Fitting a minibinder against a GyrI-like domain

The edge of a β-sheet poses a particular chemical problem. Its backbone offers hydrogen bonds that almost any strand could make, so a binder must also suit the side chains around it, here a mixture of aromatic, aliphatic and polar groups. The target is a GyrI-like small molecule binding domain-containing protein from Bacillales, and the binder is a 63-residue miniprotein.

Target sequence: MNINIKVYLHSKGTNFLQSGSFPVVNSEFKKDPNWTAAIAAYEWIQQIKINFAASEDFRIDLVVYNDDNDITELVRLIKPSS

Starting binder: SVTITIKEIRVLSEREVEVTLERTGEDGRKTSVTVSVTAEQVPGDPDPRIQFALDRALEIIAN

Computed backbone of the complex, before any changes:
Amino acid sequence: MNINIKVYLHSKGTNFLQSGSFPVVNSEFKKDPNWTAAIAAYEWIQQIKINFAASEDFRIDLVVYNDDNDITELVRLIKPSS
Amino acid sequence: SVTITIKEIRVLSEREVEVTLERTGEDGRKTSVTVSVTAEQVPGDPDPRIQFALDRALEIIAN
């Protein structure tokens, strides 16, 4: 199944919103939908940080999935694995 | 082959514009970026502000 993720970010003095549709494993999403979405969002944000290149003022302002499920705090709690 | 299209250019006021681009990846996955640019960032007329927003949106979404 697919979920829509919106990330509201700040970097290089600019506020921006990225939106995308992401496939998720149906059984994982049914067990813990917010966590499943938060992992997908975190991984996407890490890509965005790499692609937009090193910004000291990078900030996550809001992360939602399927229009109004706010997972911002969950995403902020996820730690890099190294 | 990746495609990038302009979805929308909105002049919200004399002080703010929004530009939305859509990217379709090689696997058909679609993402979009919306960049808002204010007169504080790019003062003066809206035209240079729209161009700044387009350039920033391309920078973000091209990768």

All structures and outcomes here are computed predictions, not measurements, and real binding may differ.

At the start, the binder's third strand pairs with a target strand, with backbone hydrogen bonds from S32 to target S19 and from T34 to target L17. The binder's helix rests I60 against target F16, Q18 and F52, while its R56 and E59 reach target K12. Each variant is compared with the parent sequence, meaning the best design so far, and every replacement is in the binder.

The first variant combines Q41→L in a loop with R56→N in the helix, and it scores far below the parent sequence. Q41 had a hydrogen bond to the backbone of target G13, and R56 had bonds to target T14 and the K12 backbone. Leucine's side chain cannot hydrogen-bond and asparagine has less reach than arginine, so either loss may matter, but the variant has no reliable pose to inspect.

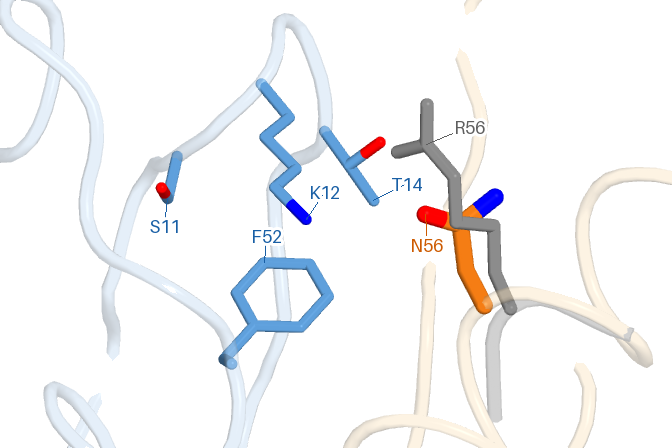
R56→N near target K12 and T14, with the old side chain in gray, the new one in orange and target residues in blue. The close-ups each come from a single predicted structure, whose polar contacts are dashed; the discussion ignores those that don't recur across predictions.

With R56→K and E59→D in the helix, the prediction is essentially level, and the parent sequence stays. K56 only grazes target K12 and T14, while D59 still leans on target F52 but loses the salt bridge to K12. These particular polar bonds appear dispensable, at least when both charges are preserved.

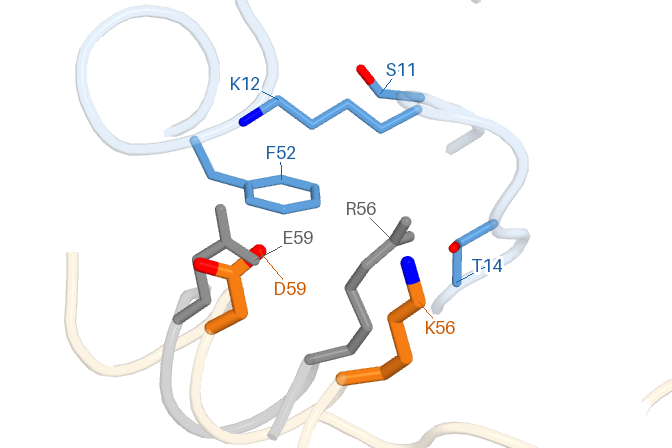
R56→K and E59→D beside target K12, T14 and F52.

Pairing S32→A in the third strand with I60→V in the helix improves the modelled interface. Alanine keeps the backbone bond to target S19, and valine touches target F16, Q18 and F52 as isoleucine did. Binder V35 and R56 gain contact with target F16, while T34 stops packing against target L17 and E59 against target F52. The smaller valine may let the binder settle around F16, though neither replacement is tested alone. Both carry forward.

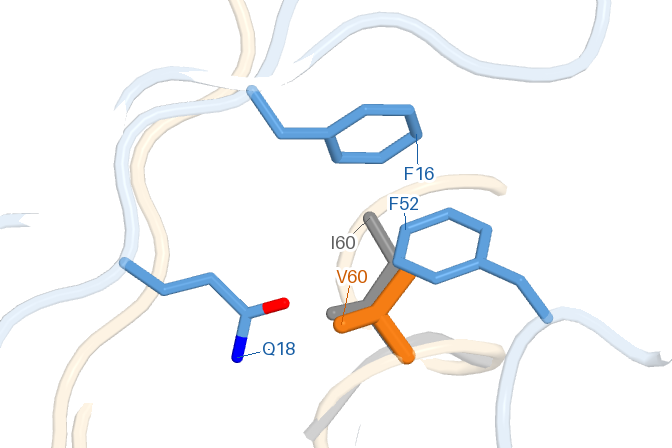
I60→V among target F16, Q18 and F52.

A32→L comes out behind in the prediction. The backbone bond to target S19 persists, and binder R56 gains one to the backbone of target K12, so the contacts do not explain the decline. The larger side chain finds no new packing.

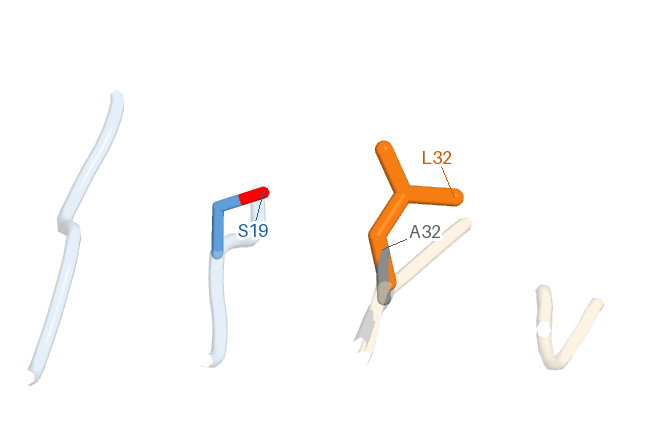
A32→L opposite target S19.

When T31→I and V37→A enter the third strand, the modelled interaction gets much weaker. T31 lay against target G20, whereas V37 had no consistent partner. Isoleucine might crowd the close approach to glycine, or alanine might loosen the binder's own fold, but the complex is too uncertain to tell.

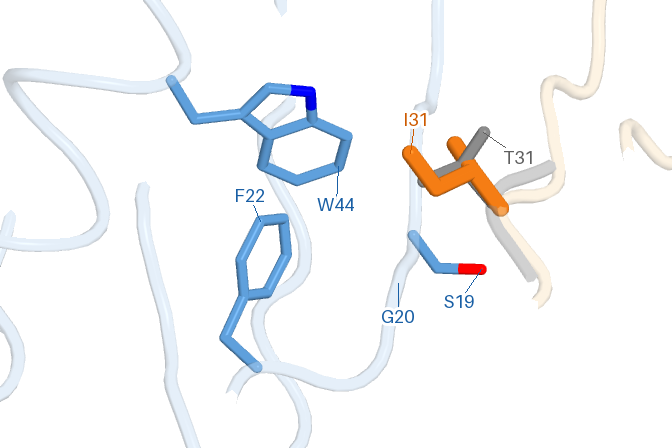
T31→I near target G20, F22 and W44.

The helix replacements R56→W and E59→N score far below the parent sequence. There, R56 rests on target F16 and E59 just reaches target K12. The variant removes both charges and adds a bulky ring where a flexible chain had been. That may fit poorly, although no dependable arrangement emerges to show it.

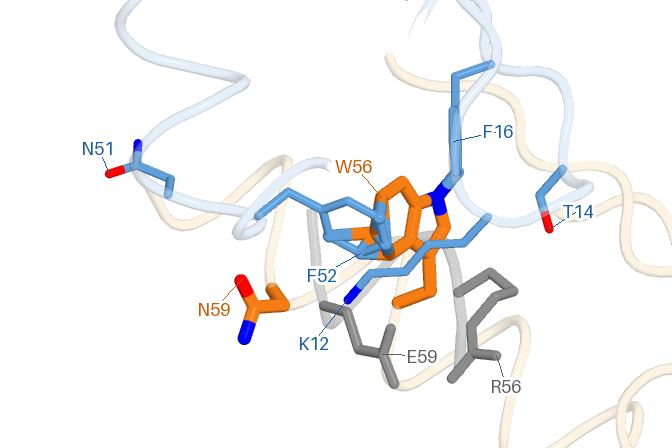
R56→W and E59→N with target K12, T14, F16 and F52.

With E59→K and V60→Y, also in the helix, the modelled interface deteriorates sharply. The binder can no longer be placed with confidence. Lysine would bring a like charge toward target K12, and tyrosine may be too large for valine's place among target F16, Q18 and F52.

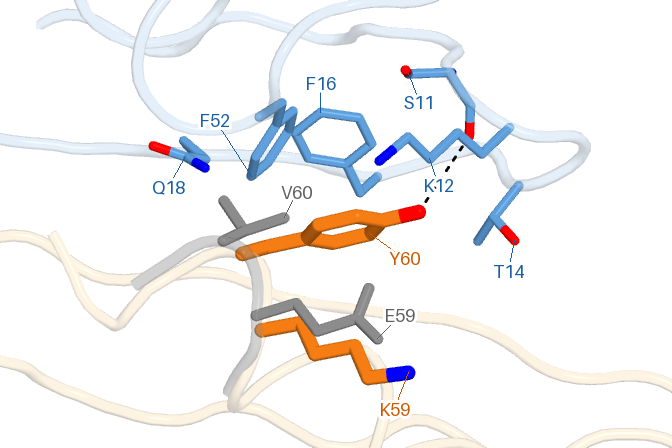
V60→Y and E59→K near target K12, F16, Q18 and F52.

N63→D, at the binder's C-terminus, scores about the same as the parent sequence and is not kept. Asparagine lay against target N51, which aspartate only brushes, suggesting that this contact contributes little.

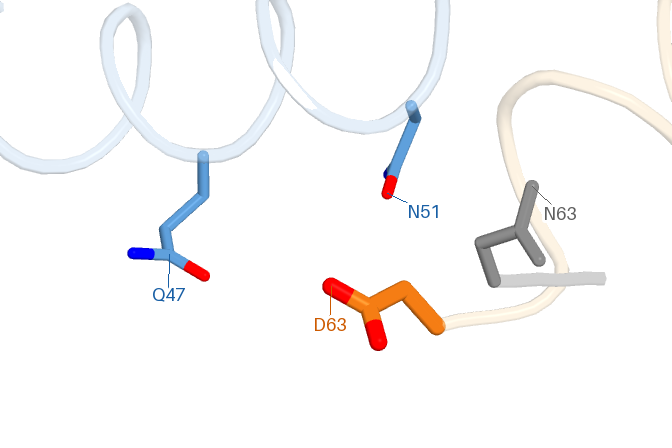
N63→D beside target Q47 and N51.

Back on the third strand, A32→N falls far behind in the prediction. Alanine's backbone bonded to target S19, while the variant has no trustworthy pose. Asparagine is generally a poor strand former, which could unsettle the pairing.

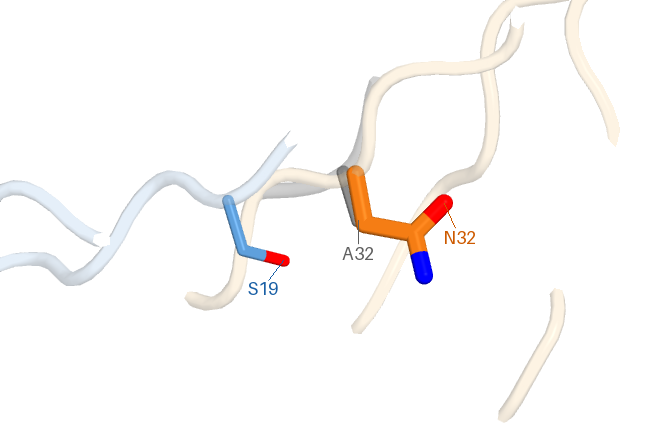
A32→N and target S19.

S36→F, further along that strand, makes the modelled interaction stronger. Serine only skimmed target T14 and N15. Phenylalanine lies against target N15, F16 and L17, and its backbone hydrogen-bonds to that of N15. The ring probably buries this surface while holding the strands close enough to extend their pairing. F36 joins the parent sequence.

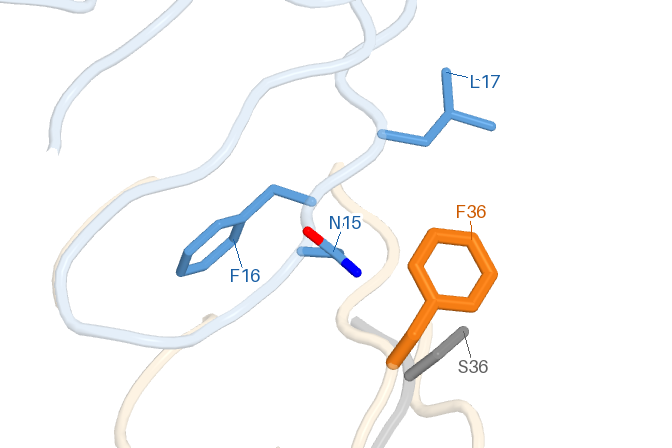
S36→F against target N15, F16 and L17.

Combining T34→I in the strand with N63→Q at the terminus puts the variant far below the parent sequence. T34 made a backbone bond to target L17, and N63 had only fleeting contact with target N51. That makes the strand replacement the likelier cause, but the two are not separated and the new geometry is uncertain.

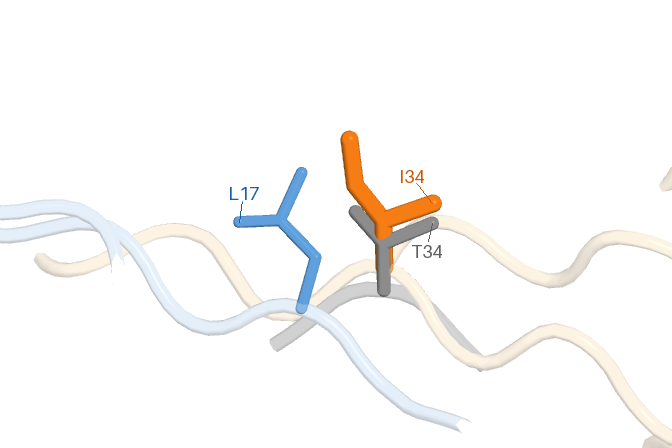
T34→I next to target L17.

The modelled interface deteriorates with F36→M in the strand and F52→Y in the binder's helix. Methionine loses the ring's packing and the backbone bond to target N15, only grazing T14 and N15, although binder V33 gains contact with target F16. Binder residue 52 hardly reaches target T14 in either form, so the contacts point toward the missing ring without proving it responsible.

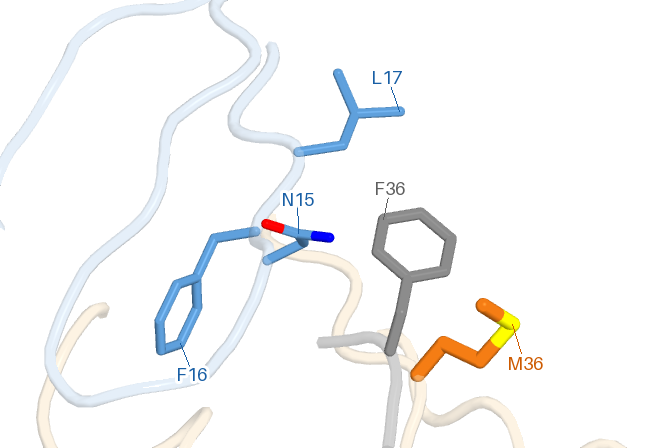
F36→M with target N15, F16 and L17.

L12→P in a loop and R29→Q in the third strand together come out ahead in the prediction. Binder position 12 has no consistent target contact before or after. R29 has none in the parent sequence either, and glutamine only brushes target S21 and F22. The contacts leave the gain unexplained, though proline could stiffen the loop. Both replacements are kept.

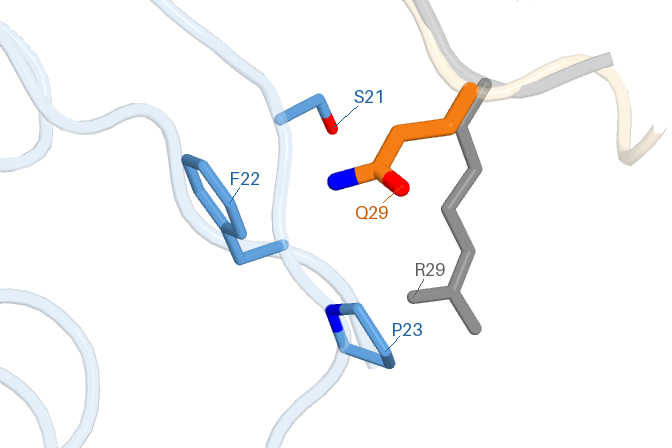
R29→Q near target S21, F22 and P23.

F36→H makes the modelled interaction much weaker. Histidine retains the backbone bond to target N15, and binder R56 gains a hydrogen bond to target T14, but the packing against target N15, F16 and L17 disappears. Strand pairing alone seems insufficient here, and a smaller, more polar ring apparently cannot cover the same surface.

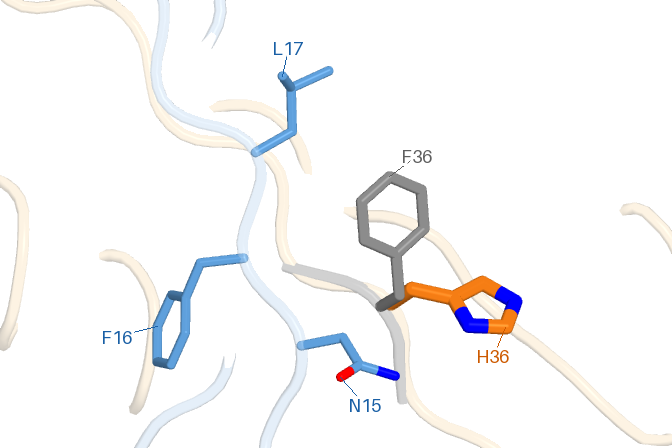
F36→H beside target N15, F16 and L17.

A variant with Q29→R in the strand and Q41→I in the loop scores far below the parent sequence. Q29 lightly touched target S21 and F22, while Q41 hydrogen-bonded to target T14 and the G13 backbone. No reliable pose remains. Since earlier parent sequences tolerate R29, the loss of glutamine's bonds at position 41 is the more plausible cause.

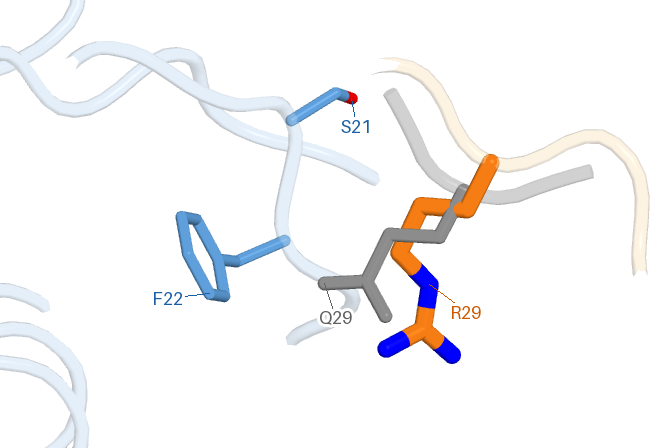
Q29→R alongside target S21 and F22.

A32→T in the strand and V60→L in the helix come out behind in the prediction. Threonine keeps the backbone bond to target S19, and leucine still meets target F16 and F52. Binder T34 gains packing with target L17, and binder R56 both packs against and bonds to target T14, but binder V35 loses target F16. The longer leucine may shift the fit around that ring, though threonine could also contribute.

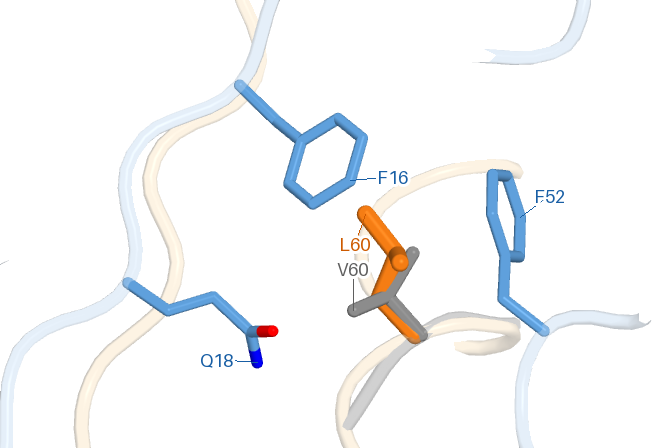
V60→L amid target F16, Q18 and F52.

With F36→R, the modelled interface deteriorates greatly. Arginine merely skims target T14 and N15, giving up both the ring's packing and the backbone bond. Target T14 also trades its hydrogen bond with binder Q41 for one with R56. A flexible, charged side chain seems poorly suited to the largely nonpolar patch that phenylalanine covers.

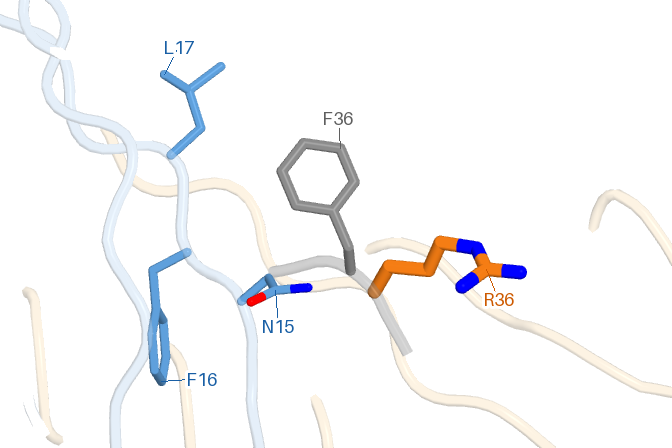
F36→R near target N15, F16 and L17.

The best design overall carries L12→P, R29→Q, S32→A, S36→F and I60→V. It scores far above the starting binder, and its interface is predicted with confidence.

Final binder: SVTITIKEIRVPSEREVEVTLERTGEDGQKTAVTVFVTAEQVPGDPDPRIQFALDRALEVIAN

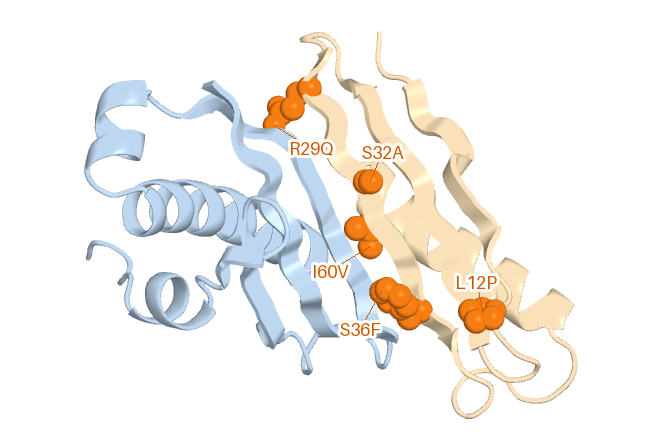
The final complex, with the target in pale blue, the binder in pale orange and side chains that differ from the start as orange spheres.

The predictions favor a binder strand that pairs through A32, T34 and F36 with the backbone of target S19, L17 and N15. Alongside those bonds, binder T31, V33 and V35 pack against target W44, Q18 and F16, respectively. The clearest side-chain preference is for phenylalanine's nonpolar ring at position 36, which scores above serine, histidine and arginine. At position 32, small alanine is favored over leucine and asparagine.

Evidence elsewhere comes from paired replacements and is less certain. It favors a compact valine at binder position 60 against target F16 and F52, and a hydrogen-bonding glutamine at 41 facing target G13 and T14. The predictions argue against enlarging position 60, making 41 hydrophobic, exchanging the threonines at 31 and 34 for isoleucine, or removing both charges at 56 and 59.